Student: The target is a MoaD/ThiS family protein from Enterobacterales: MIEISLPESLKITSKIKTEAKSINEVLLEIRNIHPEAFKLIAIEKDESCKLKPFITLFINSTMSVDSNPALADGDHLTFEVAISGG

The starting binder is a nanobody: EVQLVESGGGVVQPGRSLRLSCAASGFTFSSYIMHWVRQAPGKGLEWIGNILPDGTTFYNPSLKSLVTISRDDSTNTLYLQMNSLRAEDTAIYYCARDETGEGWMFVEYFSWGKGTLVTVSS

The two are predicted to dock like this:
């Protein structure tokens, strides 16, 4: 079971819990539960889902540099929109 | 031929500041999004941030208050300013060119330099 947090700008306060084991499965579940969140963070392409540019993914508070990192039970995933520092 | 050469690394005491440079050649530097990434000993890669052609910057939120990225298009040079260095900032620091033009923050889309070692040690 992994836990998902969506971008704060969407004002969705409840966290999603899922048995998904890959980023693609996570994104598909987000599309089903919160399609507005999906449209902000992801796109559909060729039967799969990808994150949009300038979307950051955190696993247990560590920013991922892999677009398809390994997921384990107990992981906490956070999706955020990158905000300009300048 | 595209080349990215980082410099400015070395041994530095905790609490000090350090500025790293990246000399770019072989491409139109002013047109590319540029990134900084680091890898601490025995750890995975960590994205630090990027800077767009217009000077807009994006940072890893866990590092945002500690680092500043800038560019000088007249000298084809990318900079990373690091302040209040800690032992956990010991790493190899890499300059990278964004190959997509889209600002994806995943390293599979980067071309890399060889890195410069920063050691924070008392």
């Amino acid at each position: 079971m992994i836990e998902i947090s969506l971008p704060e700008s969407l004002k969705i306060t409840s966290k999603i819990k899922t048995e998904a084991k890959s980023i693609n499965e996570v994104l598909l579940e987000i599309r089903n539960i919160h399609p507005e969140a999906f449209k902000l963070i992801a796109i559909e392409k060729d039967e799969s889902c990808k994150l949009k540019p300038f979307i950051t993914l955190f696993i247990n508070s560590t920013m991922s540099v892999d677009s398809n990192p390994a997921l384990a039970d107990g992981d906490h995933l956070t999706f955020e929109v990158a905000i300009s520092g300048g | 031929e595209v080349q990215l050469v980082e410099s400015g690394g070395g041994v530095v005491q905790p609490g000090r500041s350090l500025r790293l440079s990246c000399a770019a050649s072989g491409f139109t530097f002013s047109s590319y999004i540029m990134h900084w990434v680091r890898q601490a000993p025995g750890k995975g890669l960590e994205w630090i941030g990027n800077i767009l052609p217009d000077g807009t910057t994006f940072y890893n939120p866990s590092l945002k208050s500690l680092v500043t990225i800038s560019r000088d298009d007249s000298t084809n040079t990318l900079y990373l300013q690091m302040n209040s260095l800690r032992a956990e900032d010991t790493a190899i620091y890499y300059c990278a060119r964004d190959e997509t033009g889209e600002g994806w923050m995943f390293v599979e889309y980067f071309s890399w330099g060889k890195g410069t070692l920063v050691t924070v040690s008392s």

Where do they meet?

Tutor: Numbering each chain sequentially, without an antibody scheme, the binder's CDR3 lies against target L51 to F54 and M63 to S67. Its CDR2 meets target F54 and the tail from A82 to G85, while its framework touches target F58 and M63. All structures and binding effects here are computed predictions, not experimental findings. Each variant is compared with the reference, the best design so far.

Student: Briefly, what does W104F+M105Q do to binding?

Tutor: Little, in the prediction, so the reference stays. Binder F104 keeps target K52 and P53 but loses L51. Q105 gives up target F54 and A82 for contact with T56 and a hydrogen bond to the I55 backbone. Gains and losses may cancel.

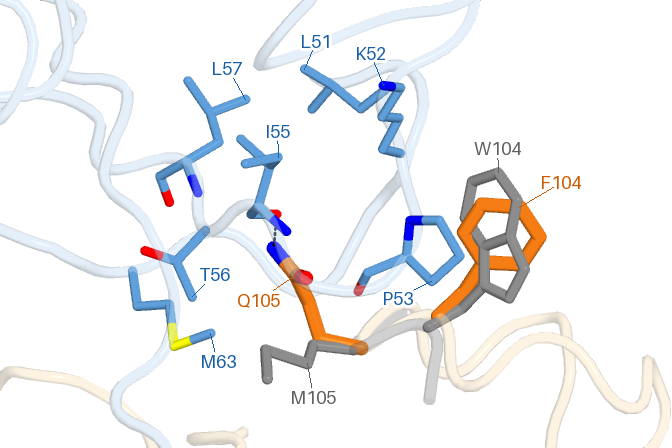
W104F+M105Q near target K52, P53 and I55, with old side chains gray, new ones orange and target residues blue. These views use one predicted model apiece and draw its polar contacts as dashes; the text counts only contacts that most of the models share.

Student: Does F58Y+W104E+M105T gain or lose affinity?

Tutor: It is predicted to lose affinity, and has no reliable pose. In the reference, binder F58 and M105 both touch target F54 and A82, while W104 covers L51 to P53. Replacing that broad ring with a charge may be costly, but no mutation is isolated.

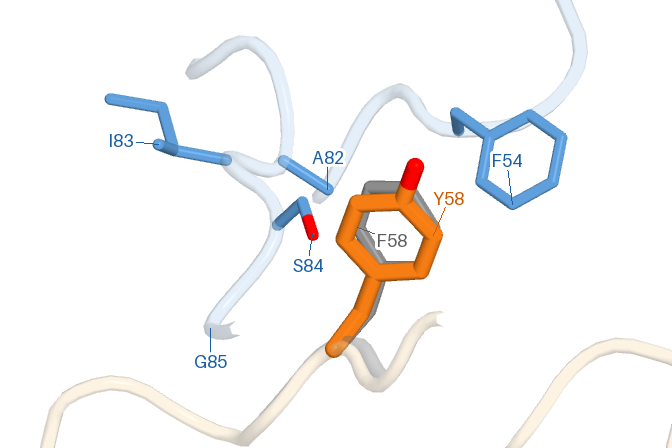
F58Y overlaid on the reference pose, near target F54, A82 and S84.

Student: How would M105Y+E108D change the interaction?

Tutor: It is expected to stay about the same. Binder Y105 hydrogen-bonds to the backbone of target I55 and L57 but leaves F54 and A82. The shorter D108 keeps its bond to target S67 and no longer sits near the negative D66. These apparent gains bring no net advantage.

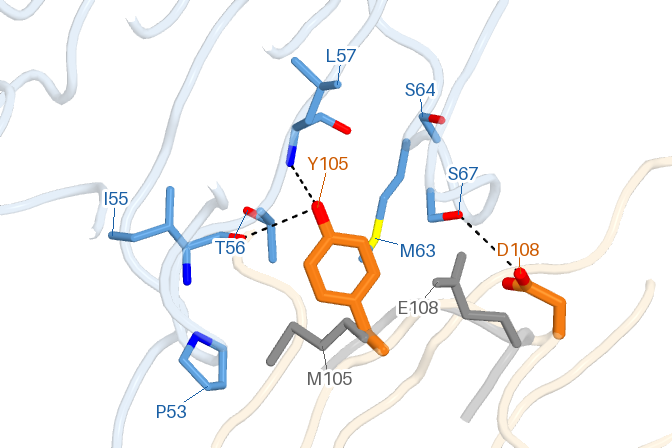
M105Y+E108D near target I55, L57 and S67.

Student: Suppose someone swaps in F58P+Y59H+E102L. Is that an upgrade?

Tutor: No, a predicted downgrade, with no dependable placement. Proline removes the binder ring lying against target F54 and A82 to S84, and constrains the backbone. That could unsettle CDR2, though the other mutations may contribute.

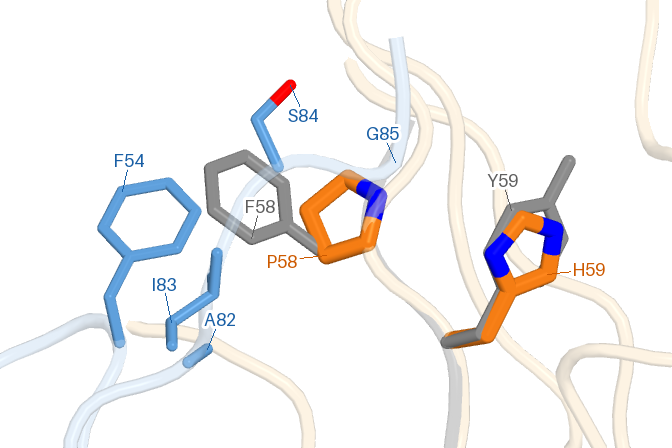
F58P+Y59H overlaid on the reference pose, near target F54 and A82 to G85.

Student: Explain how E102V+W104I+F106V changes binding.

Tutor: It erodes predicted binding, and the new contacts are uncertain. Binder W104 and F106 both touch target L51 in the reference, with F106 also covering V65 to S67. Smaller, branched side chains plausibly cannot span those surfaces.

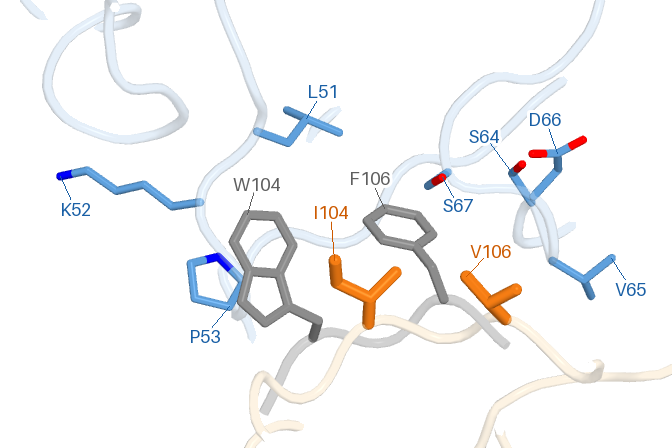
W104I+F106V near target L51, P53 and V65.

Student: F58D+G103R+F106I, and the effect on binding?

Tutor: The model says it impairs binding, and settles on no pose. The binder loses two interface rings, gains a charge facing nonpolar target F54 and A82, and replaces a glycine near P53 with bulky arginine. Any of these could hurt.

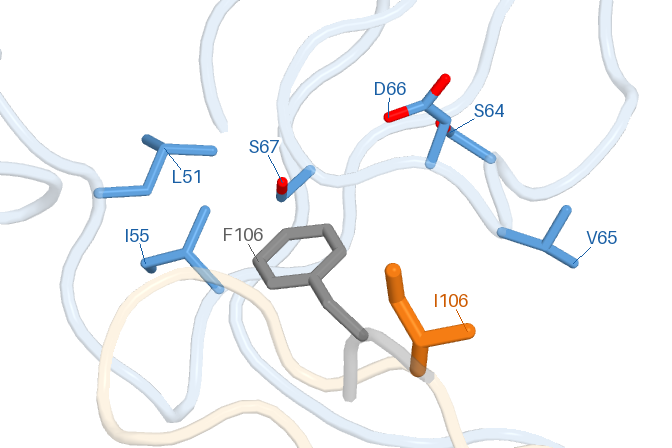
F106I near target L51, V65 and S67.

Student: Does affinity rise or fall with F58V+E102I+F106M?

Tutor: Computed affinity falls, again without a trustworthy pose. Binder positions 58 and 106 stay hydrophobic, which suggests that ring shape matters beyond greasiness. However, E102I also alters a contact with target P53.

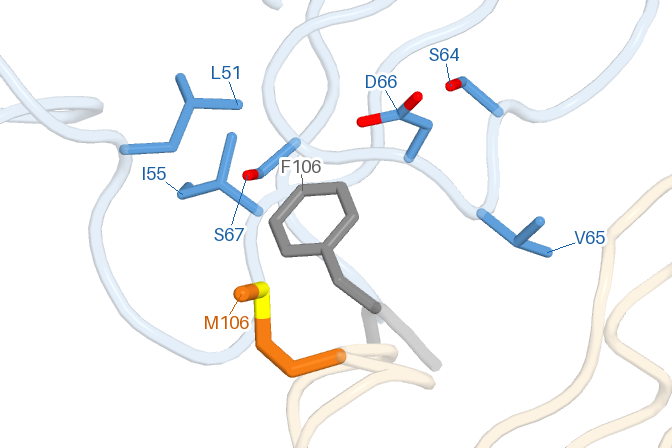
F106M overlaid on the reference pose, near target L51, V65 and S67.

Student: What would W104Y+V107T do to the interaction?

Tutor: It is predicted to strengthen it, and this becomes the reference. Binder Y104 keeps a ring against target K52 and P53 while releasing L51. T107, shaped much like valine, preserves both the packing and the backbone hydrogen bond with target V65. Binder G103 gains a backbone bond to target F54, so the loop may sit better, though neither mutation can take sole credit.

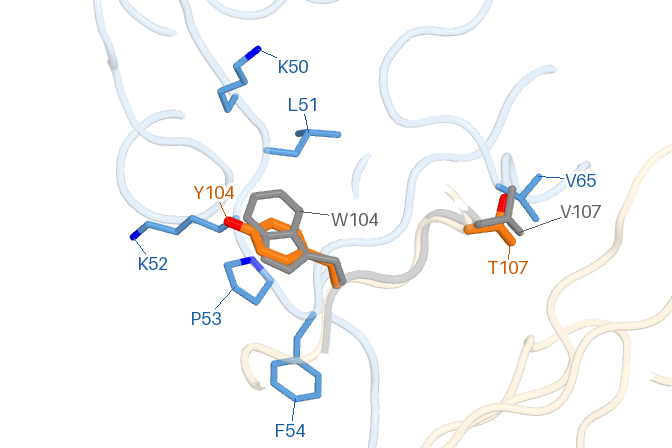
W104Y+V107T near target K52, P53, F54 and V65.

Student: Would swapping in T57R+M105T be an upgrade?

Tutor: Yes, a modelled upgrade, and both mutations carry forward. Binder T105 keeps target F54, trades M63 and A82 for T56, and hydrogen-bonds to the I55 backbone. A small hydroxyl-bearing residue may suit this strand and let the framework approach: binder L45 now touches target V65, and W47 reaches target T56 and A82. Binder R57 keeps the backbone bond to target G85 but loses one to S84.

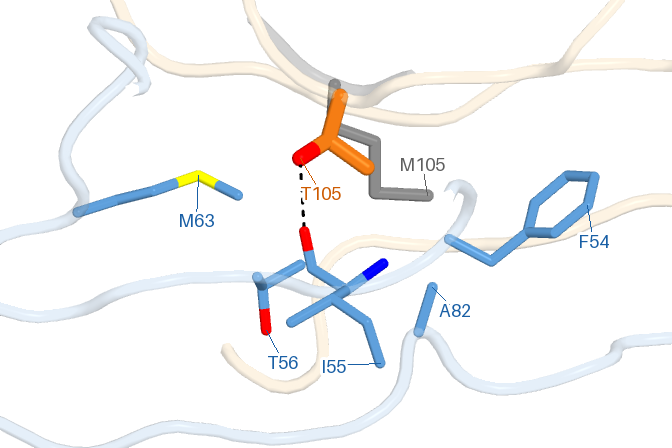
M105T near target F54, I55 and T56.

Student: How does E102V+T105N+T107L affect binding?

Tutor: It erodes computed binding. Binder V102 only grazes target P53, and N105 bonds to target T56 while losing F54 and the I55 backbone. L107 adds contact with target M63 and S64, including a backbone bond to S64. The losses around target P53 to I55 may outweigh those additions.

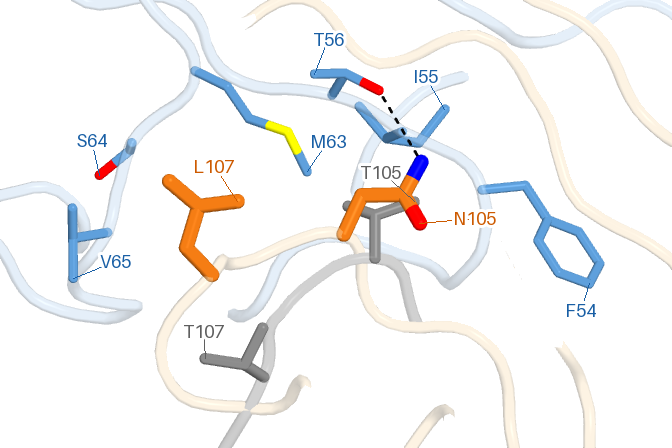
T105N+T107L near target I55, T56, S64 and V65.

Student: Briefly, L52P+Y104N+Y109M and binding?

Tutor: Predicted binding is severely impaired, with no credible pose. Asparagine removes the binder ring resting on target K50, K52 and P53, and proline may distort CDR2 where leucine meets target F54. Binder Y109 has little contact to lose, making it a weaker suspect.

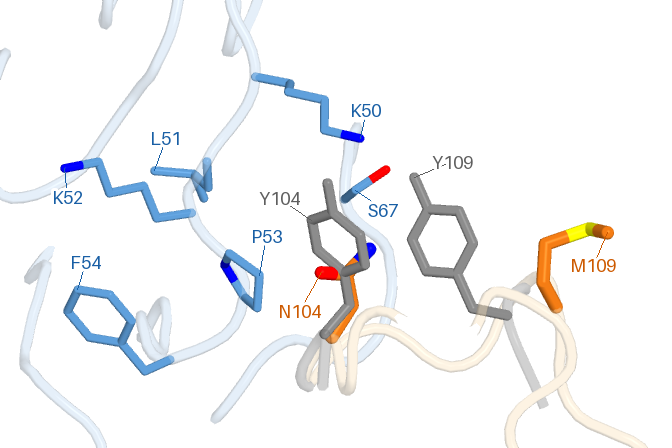
Y104N+Y109M near target K50, K52, P53 and S67.

Student: Does N50S+Y59W lose or gain affinity against the reference?

Tutor: It is expected to lose a great deal, and its placement is unresolved. In the reference, binder Y59 pairs its backbone with target I83 and rests on G85, where tryptophan may be too bulky. Binder N50 hardly reaches target F54, but could support the binder's own loops.

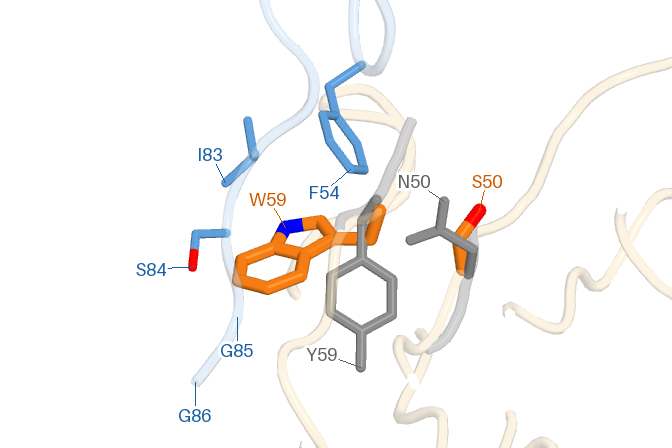
N50S+Y59W overlaid on the reference pose, near target F54, I83 and G85.

Student: How would R57T+F58Y+Y109D change the interaction?

Tutor: It would strengthen it greatly, by prediction, and becomes the reference. The contacts don't explain why. The restored binder T57 keeps the backbone bond to target G85, Y58 touches target F54, A82 and S84 just as phenylalanine does, and D109 makes no lasting contact. Since F58Y and M105T now both sit in an improved design, W104E looks the likeliest problem in their earlier combination, although the background differs.

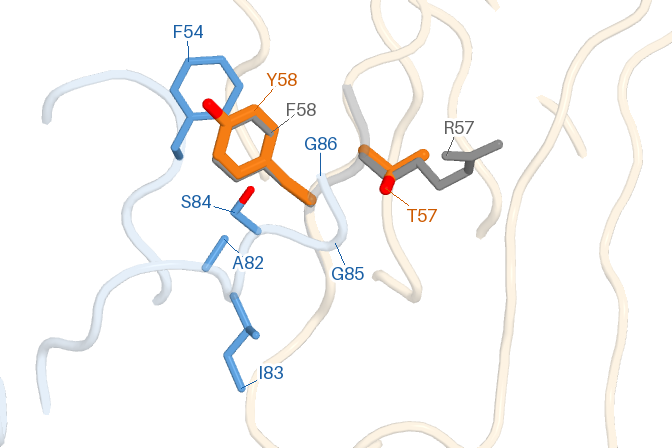
R57T+F58Y near target F54, A82, S84 and G85.

Student: Suppose L52W+Y59L goes in. Is that an upgrade?

Tutor: No, a computed downgrade. Binder W52 still touches target F54, and L59 keeps the backbone bond to target I83 but loses contact with G85. The bond between binder G103 and target F54 also disappears, perhaps because the larger W52 disturbs that area.

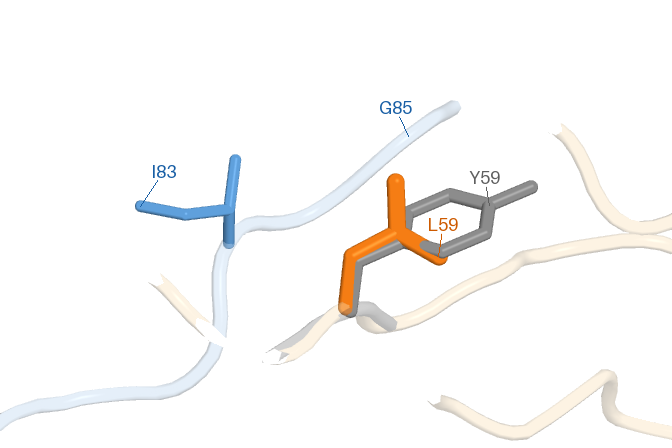
Y59L near target I83 and G85.

Student: Explain briefly how G103F+T105I+E108Y changes binding.

Tutor: It sharply erodes modelled binding, leaving no clear pose. Phenylalanine may crowd the place where binder G103 bonds to target F54, and isoleucine has no hydroxyl to offer the target's I55 backbone. E108Y removes a like charge near target D66 but puts the S67 hydrogen bond at risk.

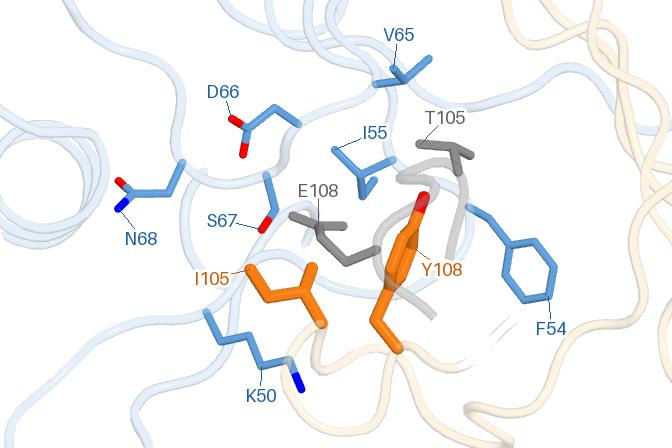
T105I+E108Y overlaid on the reference pose, near target I55, D66 and S67.

Student: And the effect of L52V+T107W on binding?

Tutor: It is predicted to impair it badly, and the geometry is uncertain. Binder T107 lies backbone to backbone with target V65, where tryptophan may not fit. The shorter V52 might also fall short of target F54.

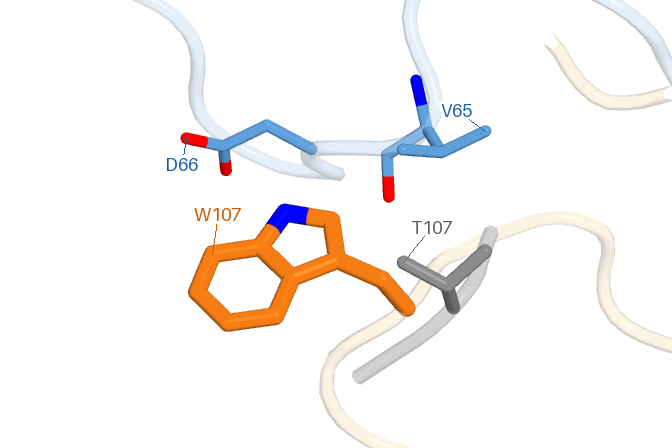
T107W near target V65 and D66.

Student: Which design comes out best overall?

Tutor: The one carrying F58Y+W104Y+M105T+V107T+Y109D, predicted to bind far better than the start: EVQLVESGGGVVQPGRSLRLSCAASGFTFSSYIMHWVRQAPGKGLEWIGNILPDGTTYYNPSLKSLVTISRDDSTNTLYLQMNSLRAEDTAIYYCARDETGEGYTFTEDFSWGKGTLVTVSS

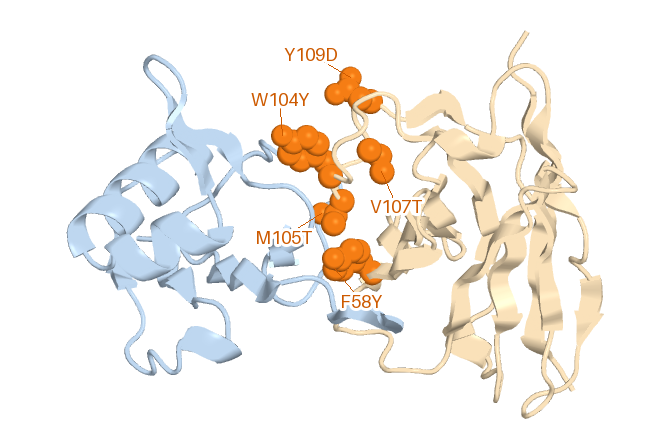
The final complex, with the target pale blue, the binder pale orange and side chains that differ from the start as orange spheres.

Student: What does this target want from a binder?

Tutor: The predictions favor backbone hydrogen bonds surrounded by aromatic packing. Binder T57 and Y59 pair with target G85 and I83, while binder G103 and T107 pair with target F54 and V65. Rings suit binder position 58 against target F54 and A82, position 104 against K52 and P53, and position 106 against L51 and V65.

Between the binder's rings, they favor compact residues: glycine at 103 and threonine at 105 and 107, with T105 bonding to the target's I55 backbone. Glutamine and tyrosine at 105 also reach that backbone, but in variants that only break even. The best design also keeps L52 on target F54, the Y59 ring on G85 and E108 bonded to S67, and carries D109, whose role is unexplained.

The predictions disfavor variants that strip those rings, put proline in CDR2, or add bulk at binder positions 59, 103 or 107. Because the mutations all come in groups, each single-position preference remains an inference.